An antibody against this target, an antitoxin, had to meet a largely helical surface on which carboxylates and polar side chains lay close to methionines and branched hydrocarbons. Acidic groups are costly to bury without a partner, whereas nonpolar ones are better off out of water, so the problem was to serve both with the same few loops. None of the binders was made or assayed, and every structure and outcome here is a computed prediction.

Target sequence: MLHTNATSFRKNLFSLLENAVKYNECININTKIGNAVVISEDEYNSMVETLKILSNPAMKEKVMKGKDTPLSECMDESEVQW

Starting Fv: VH: EVQLQQSGPELVKPGASVKMSCKASGYKLTFHRTHWVKQKPGQGLEWIGYIIRLIDYAKYNEKFKGKATLTSDKSSSTAYMELSSLTSEDSAVYYCARGYIIIYWGQGTLVTVSA VL: DIVMTQSPATLSVTPGDRVSLSCRASQSIDRNLHWYRQKSHESPRLLIKYATTLESGIPSRFSGSGSGSDFTLSINSVEPEDVGVYYCQNSYLGSTTFGSGTKLEIK

Folding the sequences together gives this model.
């Protein structure tokens, strides 16, 4: 996850949006009123559909037994080089 | 640059199995699905299935259940498809592709089944 | 199962012509319809997503219209590089179904 603030995000708006859309980068924006996350529409739809799959009790139990949750990889993988 | 690099062409005998790979680079691997698509020479595109690496979930086109097996490597960005009990009808180019909608395509893996 | 029907099967045109390619779904799929072009010996390339949204890097002569079950891909002024097979693809409710394709040829 790429971390930035509101001022830097505004300054680099188009390049950061390109990173999110083309390279699937998650962007955390720190502001005075809290943090916001920017992800691509395609990533958002993928997350929603994965959550629908996980609403199945058998699949939910399998995931909770020691596998990473679907959300944790996006938020925790800020150091991975692509 | 986002790339899906597929394994090289395969020449195989009827009745054998083949396993091919699809590796993503230049792109963060998260919730995205890896789709697999068949295209016989001079014919259209036929969806085989997809796999979601993060939850180890595969969904198949009913036509390909028992023919195709989709897997992924937990530690890398590599997805795999294995085709079993090969016949001449399995001779095709096999693409991998990624995205919720299909955005990124690999270059294809040619499979030729020949006696 | 949702069947995607494309017409015509082949379209022969002169450079500069305005062309329209049709895709029909067997039931309403809202705007969950995407268009691809496949040039000879290449992988397919996304042109239009969600019926009307032009993908980044695709020329503005391409446009998409429709919703529900009837969709159209338009090319305002065909260029020689537009030769290929055009596929529509349904993604409604997480399904994946391709149409049979429309082959675009230059006379």
């Amino acid at each position: 996850m790429l971390h930035t603030n509101a001022t830097s995000f505004r300054k680099n708006l188009f390049s950061l949006l390109e990173n999110a859309v083309k390279y699937n980068e998650c962007i955390n924006i720190n502001t005075k009123i809290g943090n916001a996350v920017v992800i691509s529409e395609d990533e958002y739809n993928s997350m929603v559909e994965t959550l629908k799959i996980l609403s199945n009790p058998a699949m939910k139990e399998k995931v909770m037994k020691g596998k990473d949750t679907p959300l944790s990889e996006c938020m925790d993988e800020s150091e991975v080089q692509w | 640059e986002v790339q899906l690099q597929q394994s090289g062409p395969e020449l195989v005998k009827p009745g054998a199995s083949v396993k091919m790979s699809c590796k993503a680079s230049g792109y963060k691997l998260t919730f995205h699905r890896t789709h697999w698509v068949k295209q016989k020479p001079g014919q259209g595109l036929e969806w085989i299935g997809y796999i979601i690496r993060l939850i180890d979930y595969a969904k198949y086109n009913e036509k390909f259940k028992g023919k195709a097996t989709l897997t992924s490597d937990k530690s890398s960005s590599t997805a795999y498809m294995e085709l079993s009990s090969l016949t001449s009808e399995d001779s095709a180019v096999y693409y991998c592709a990624r995205g919720y909608i299909i955005i990124y395509w690999g270059q294809g893996t040619l499979v030729t089944v020949s006696a | 199962d949702i069947v995607m029907t494309q017409s015509p099967a082949t379209l022969s045109v002169t450079p500069g012509d305005r062309v329209s390619l049709s895709c029909r779904a067997s039931q309403s799929i809202d705007r969950n319809l995407h268009w691809y072009r496949q040039k000879s010996h290449e992988s397919p390339r996304l042109l239009i997503k969600y019926a009307t949204t032009l993908e980044s890097g695709i020329p503005s002569r391409f446009s998409g219209s429709g919703s529900g079950s009837d969709f159209t891909l338009s090319i305002n002024s065909v260029e020689p590089e537009d030769v290929g097979v055009y596929y529509c693809q349904n993604s409604y409710l997480g399904s994946t179904t391709f149409g049979s394709g429309t082959k675009l040829e230059i006379k």

Binder residues are marked HC (heavy chain) or LC (light chain), and unmarked residues are the target's. Numbering is sequential along each chain. Each candidate was built on the incumbent, the best design so far, and its swaps were kept only if it ranked higher.

The first candidate carried HC L54Y/Y57M in CDR-H2, where HC L54 grazed P70 and HC Y57 rested on I53 and M59. It ranked lower than the starting design. No reliable pose emerged, so the cause was uncertain, although a flexible methionine may have been a poor substitute for a flat ring.

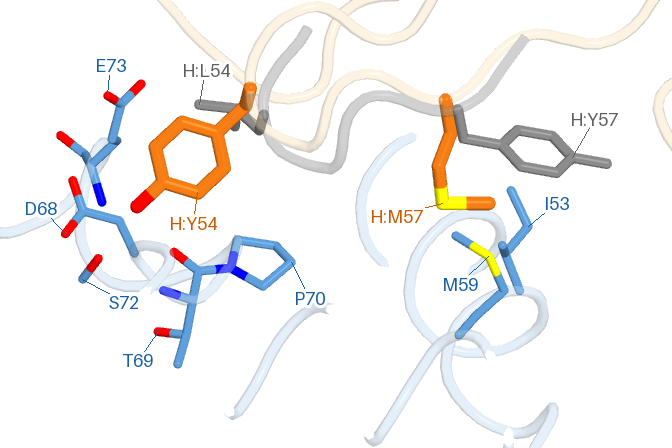
HC L54Y/Y57M, overlaid on the earlier pose near target I53, M59 and P70, with old side chains gray, new ones orange and target residues blue. These views use one predicted model apiece and draw its polar contacts as dashes; the text counts only contacts that most of the models share.

HC L29G/Y57F removed a CDR-H1 side chain that only brushed E77 and took the hydroxyl off the ring lying on I53 and M59. This candidate ranked far higher and became the incumbent. In a shifted pose, HC G29 made a backbone-to-backbone hydrogen bond with N24 and HC F57 kept the ring's contacts, while HC T30 gave up hydrogen bonds to N24 and E43. Glycine may have let the loop approach the target backbone, and phenylalanine suits a nonpolar patch, but the two contributions were not separated.

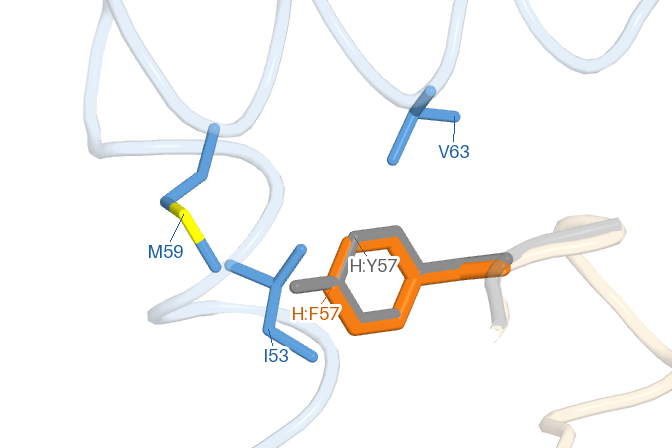
HC Y57F beside target I53, M59 and V63, with the old binder overlaid on the new pose.

In HC G26T/Y27A, the glycine had lightly touched Y23, and the tyrosine had packed on N24 and hydrogen-bonded to D42. The result was inferior by the score. Neither new residue held a steady contact, the pose moved, and HC K28 lost its backbone bond with Y23. Removing the ring plausibly unsettled this stretch of the loop.

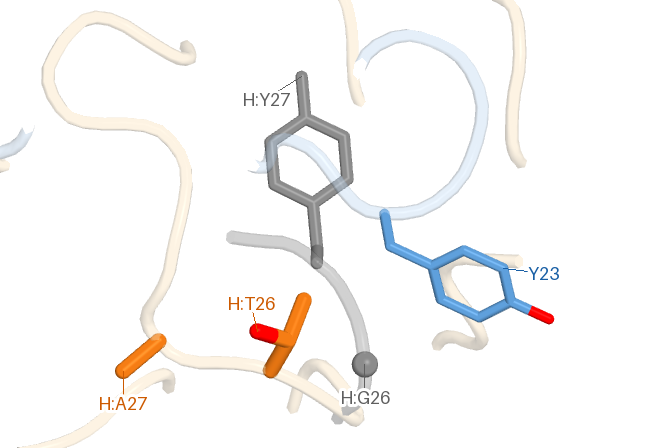
HC G26T/Y27A near target Y23, with the old binder overlaid on the new pose.

HC K28R/R33K exchanged two basic residues. HC K28 had a backbone bond with Y23 and a salt bridge with E25, while HC R33 skimmed S46, E49 and T50. The ranking was essentially unchanged, and the incumbent stayed. HC R28 kept both bonds and leaned on Y23, and HC K33 formed a salt bridge with E49. The added ion pair may have done little more than repay the cost of displacing water from its charges.

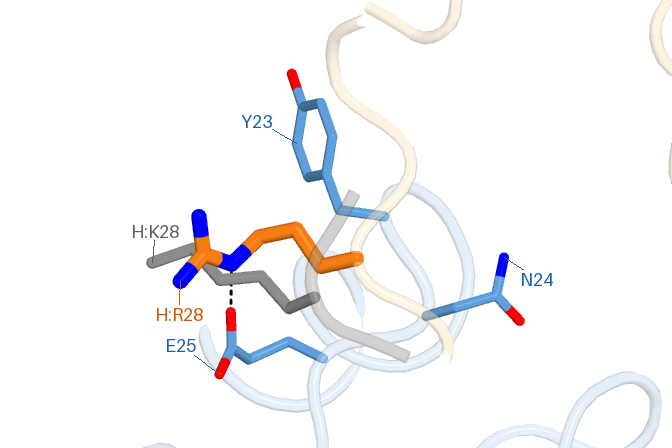
HC K28R with target Y23, N24 and E25.

HC G26Y/F31T enlarged the glycine beside Y23 and replaced a ring that lay across E43, S46, M47 and T50, its backbone bonded to E43. The candidate finished about level with the incumbent. HC Y26 packed on Y23, and HC T31 hydrogen-bonded to E43 and S46, retaining M47 but losing T50. These gains may have offset the missing ring.

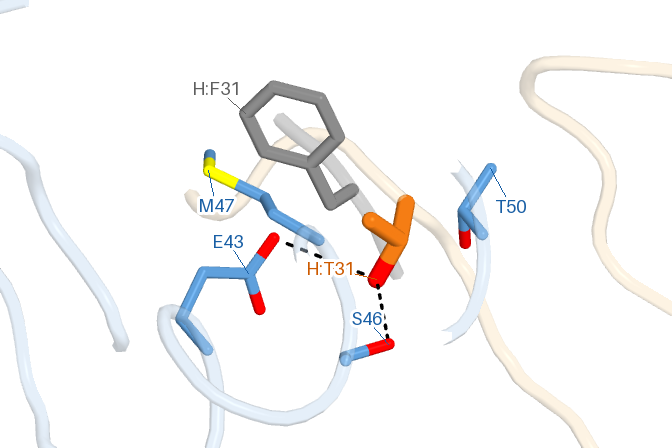
HC F31T with target E43, S46, M47 and T50.

The same two positions, next to Y23 and over the E43–T50 stretch, changed in HC G26L/F31Q. This pairing ranked lower. HC L26 packed on Y23, and HC Q31 touched S46 and hydrogen-bonded to T50, but no longer engaged E43 or M47. The amide probably left too much of the helix face uncovered.

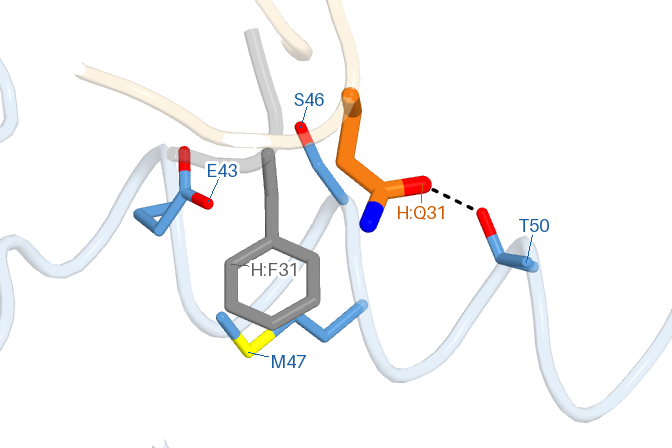
HC F31Q with target E43, S46, M47 and T50.

HC K28R/R33K/I102P revisited the basic residues near E25 and E49 and added a swap at a CDR-H3 isoleucine with no steady target contact. It was superior by the score, and all three swaps were carried forward. HC R28 and HC K33 again paired with E25 and E49, and in the shifted pose HC I103 packed on D42. Since the basic pair alone had been neutral, the proline made the difference in this background. It made no steady contact itself and may have acted by restraining the loop.

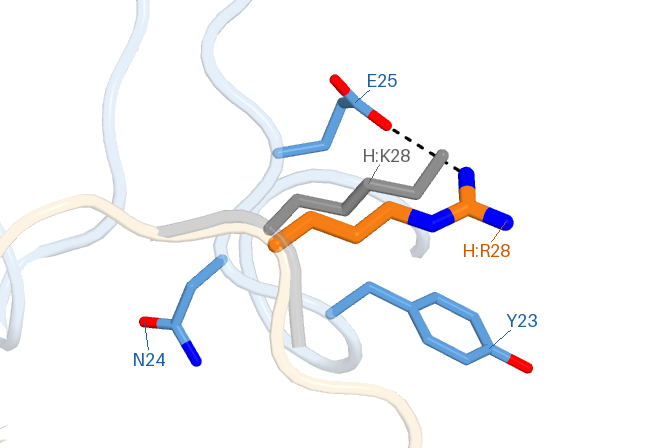
HC K28R with target Y23, N24 and E25.

HC Y104E/LC R31N altered a tyrosine that only grazed V21 and K22 and an arginine with no lasting hold on the target. The candidate ranked higher and took over as incumbent. Neither new side chain made a steady contact, although HC Y27 now packed on E43, HC F31 regained a backbone bond to E43, and HC I55 reached L54. The effect appeared indirect, and the contacts did not reveal which swap produced it.

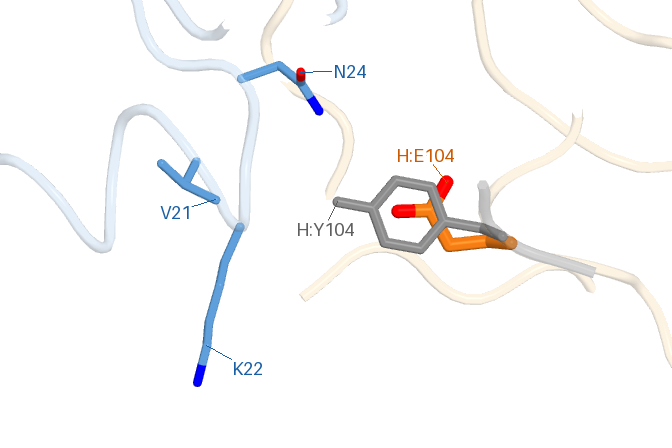
HC Y104E near target V21, K22 and N24.

Next came HC G26L/F31N, at the glycine brushing K22 and Y23 and the ring covering E43, S46, M47 and T50. The score placed it lower. HC L26 lay on Y23, and HC E1 lost its backbone bond to that residue. Like glutamine, HC N31 reached only S46 and T50, which again suggested that a hydrogen bond to T50 did not replace broad packing.

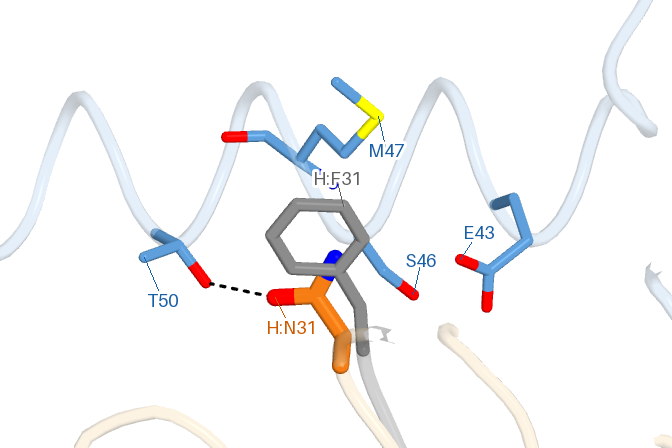
HC F31N with target E43, S46, M47 and T50.

HC R28T/F57Y replaced the arginine that packed on Y23 and paired with E25, and returned the hydroxyl to the ring on I53, M59 and V63. It proved inferior by the score. HC T28 kept the backbone bond with Y23 but offered E25 only a neutral hydrogen bond, and HC Y57 lost M59. Either the missing charge or the reduced packing could have been responsible.

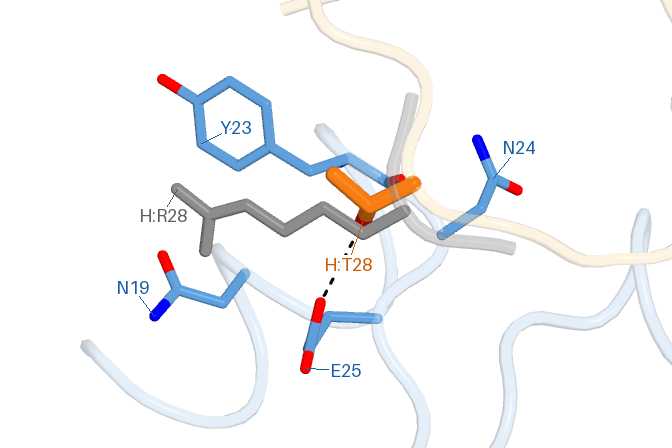
HC R28T with target N19, Y23, N24 and E25.

HC F57Y/A58T combined the same change over I53, M59 and V63 with a swap at an alanine that had no stable contact. The ranking hardly moved, and neither swap was kept. HC Y57 again lacked M59, while HC T58 just reached K62. Unless the threonine compensated, the hydroxyl cost little, which pointed to HC R28T in the preceding loss and to HC L29G in the earlier large gain.

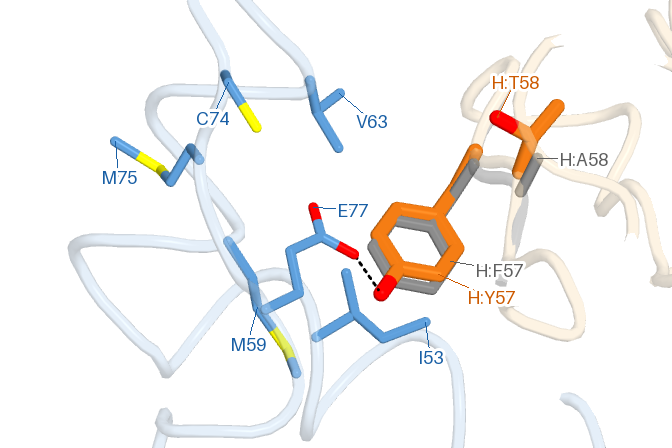
HC F57Y/A58T near target I53, M59 and V63.

Two CDR-H1 rings were replaced in HC Y27K/F31V. HC Y27 had packed on N24 and E43 and hydrogen-bonded to the latter, and HC F31 had spanned E43 to T50. The candidate ranked far lower. HC K27 turned to Y23 and the K22 backbone, HC V31 held only S46 and M47, and the salt bridge from HC R98 to D42 disappeared. Both positions had let go of E43, which probably undermined the center of the interface.

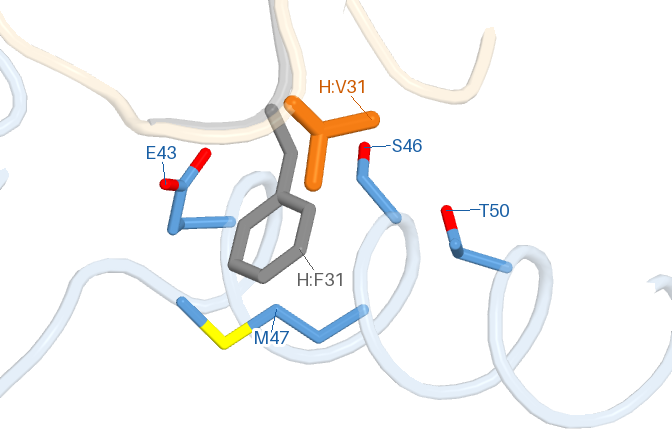
HC F31V with target E43, S46, M47 and T50.

HC G26R/LC K49R put arginine in place of the glycine near K22 and Y23 and of a framework lysine salt-bridged to E41. By the score it was far inferior. HC R26 packed on Y23 and LC R49 preserved the bridge, but the pose shifted, parting HC Y27 from E43 and the HC R28 side chain from Y23. That rearrangement may have been the cost, since the arginines' own contacts did not explain it.

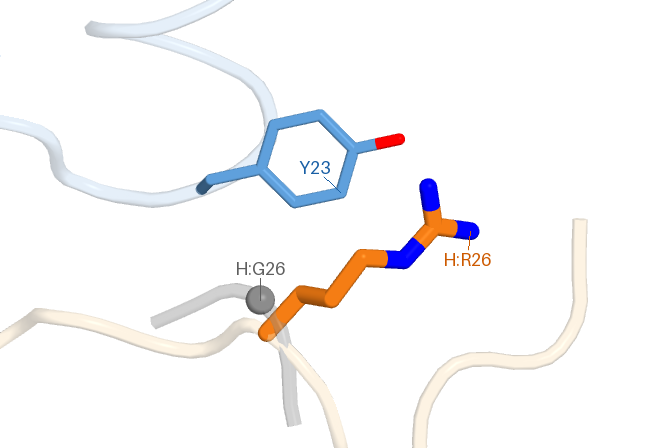
HC G26R beside target Y23.

HC G29S/T30V/Y100K changed three residues whose backbones bonded to N24, E43 and D42, respectively; the tyrosine also packed on N45 and E49. It ranked far lower, and no dependable pose was obtained. A side chain at HC position 29 may have hindered the close approach to N24, but the other swaps were equally open to suspicion.

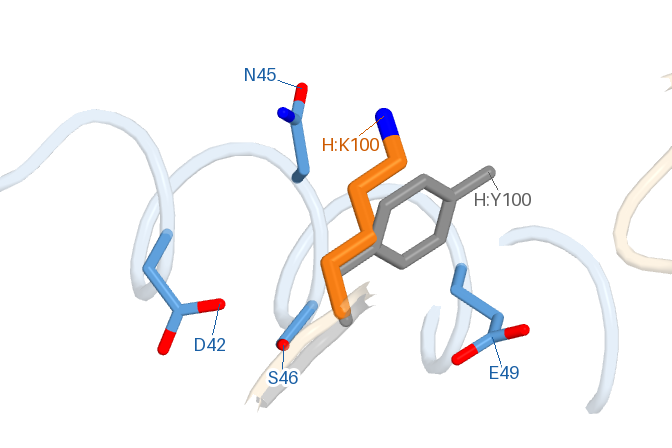
HC Y100K, overlaid on the earlier pose near target D42, N45, S46 and E49.

In HC F31N/LC K49G, the swaps fell on the ring over E43, S46, M47 and T50 and on the lysine paired with E41. A lower ranking followed. HC N31 was once more confined to S46 and T50, and LC G49 made no steady contact. Lost packing and a lost salt bridge could each have contributed.

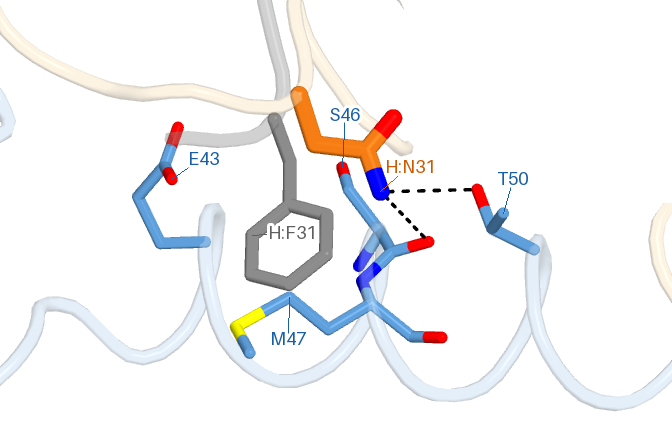
HC F31N with target E43, S46, M47 and T50.

HC R28E/Y50L/LC L93V reversed the charge paired with E25 and changed a tyrosine that skimmed E49 and a leucine with no steady contact. This combination was far inferior by the score. HC E28 kept the backbone bond with Y23 and still lay against E25, now without a salt bridge, while HC L50 and LC V93 did not engage the target. Repulsion between the carboxylates was the likeliest cause, consistent with the milder decline of the candidate bearing HC T28.

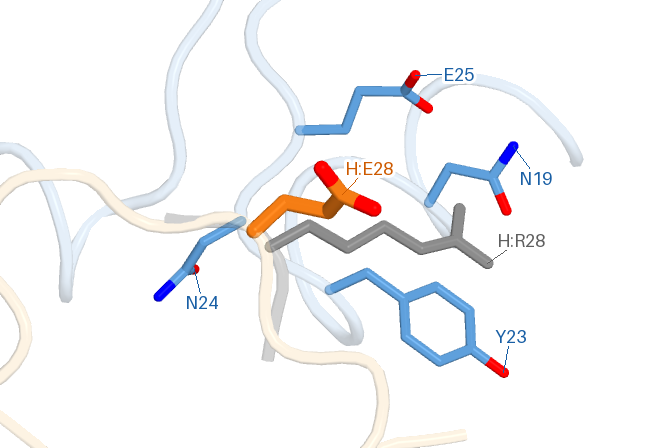
HC R28E with target N19, Y23, N24 and E25.

HC Y100R/LC K49H/Y50L involved the ring on N45 and E49, the lysine bridging to E41, and the LC tyrosine hydrogen-bonded to N45. It ranked lower. HC R100 kept N45 and the backbone bond to D42 but, despite its charge, lost E49. LC H49 made only a hydrogen bond to E41, and LC L50 had no steady contact. These losses along one helix probably added up.

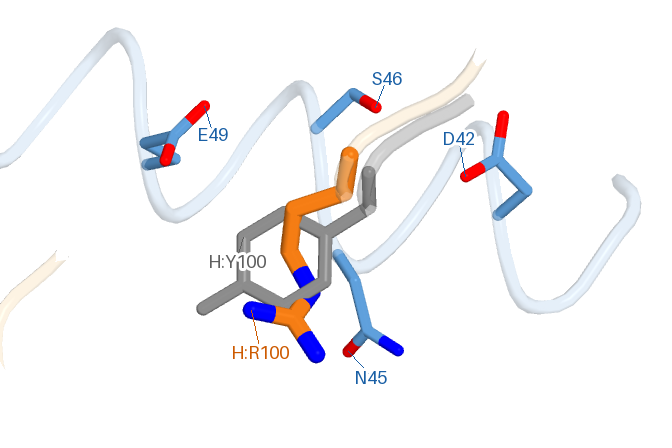
HC Y100R with target D42, N45, S46 and E49.

HC F57N/K59H/G99K replaced the ring on I53, M59 and V63, a lysine without a stable contact, and a glycine just touching D42. The score put it far lower, and its pose could not be trusted. Asparagine is a poor match for a nonpolar patch, and lysine may have crowded CDR-H3, but neither explanation could be checked.

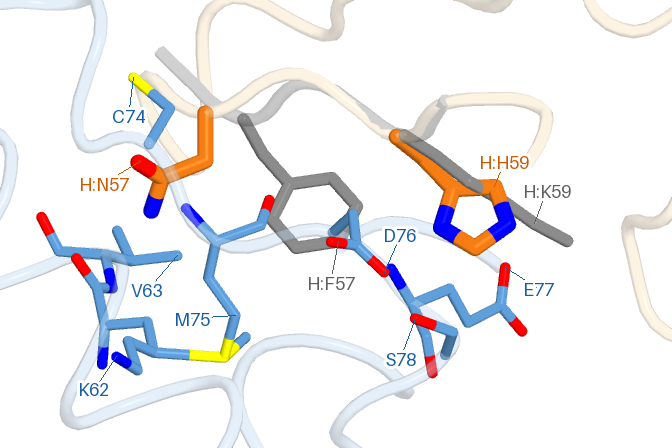
HC F57N/K59H, overlaid on the earlier pose near target K62, V63, C74 and M75.

The best design overall carried HC K28R/L29G/R33K/Y57F/I102P/Y104E and LC R31N. It ranked far higher than the start, and its interface was predicted with confidence.

Final Fv: VH: EVQLQQSGPELVKPGASVKMSCKASGYRGTFHKTHWVKQKPGQGLEWIGYIIRLIDFAKYNEKFKGKATLTSDKSSSTAYMELSSLTSEDSAVYYCARGYIPIEWGQGTLVTVSA VL: DIVMTQSPATLSVTPGDRVSLSCRASQSIDNNLHWYRQKSHESPRLLIKYATTLESGIPSRFSGSGSGSDFTLSINSVEPEDVGVYYCQNSYLGSTTFGSGTKLEIK

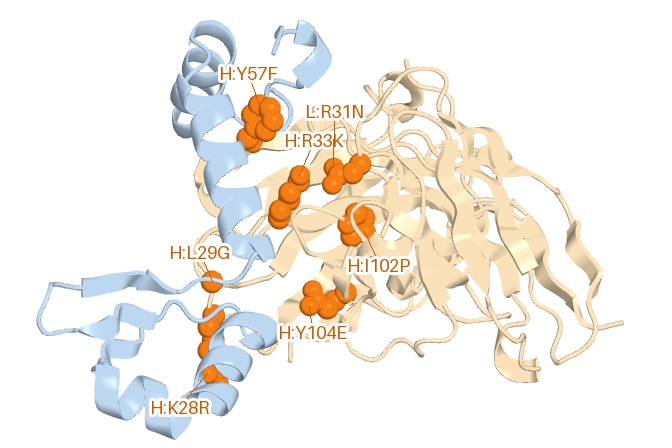
The whole final complex, with the target pale blue, the binder pale orange and side chains that differ from the start as orange spheres.

The predictions favored a CDR-H1 that ran close along the target's Y23–N24 backbone, with glycine at HC position 29 and a positive side chain at HC position 28 to meet E25. They favored aromatic rings at HC Y27 against N24 and E43, at HC F31 across E43, S46, M47 and T50, and at HC Y100 on N45 and E49; threonine at HC position 31 held level only in a candidate that also had HC Y26. The patch around I53, M59 and V63 was best served by HC I55 and a phenylalanine or tyrosine at HC position 57. Along the acidic helix, the preferred design paired LC K49 with E41, HC R98 with D42 and HC K33 with E49, and LC Y50 bonded to N45. Proline at HC position 102 helped without a steady contact of its own.

Although most swaps were judged only in combination, the predictions argued against an acid facing E25, amides or valine at HC position 31, and giving up the rings at HC positions 27, 57 and 100. Extra positive charge was no general remedy for this acidic surface, and was favored only where it met a carboxylate without sacrificing packing.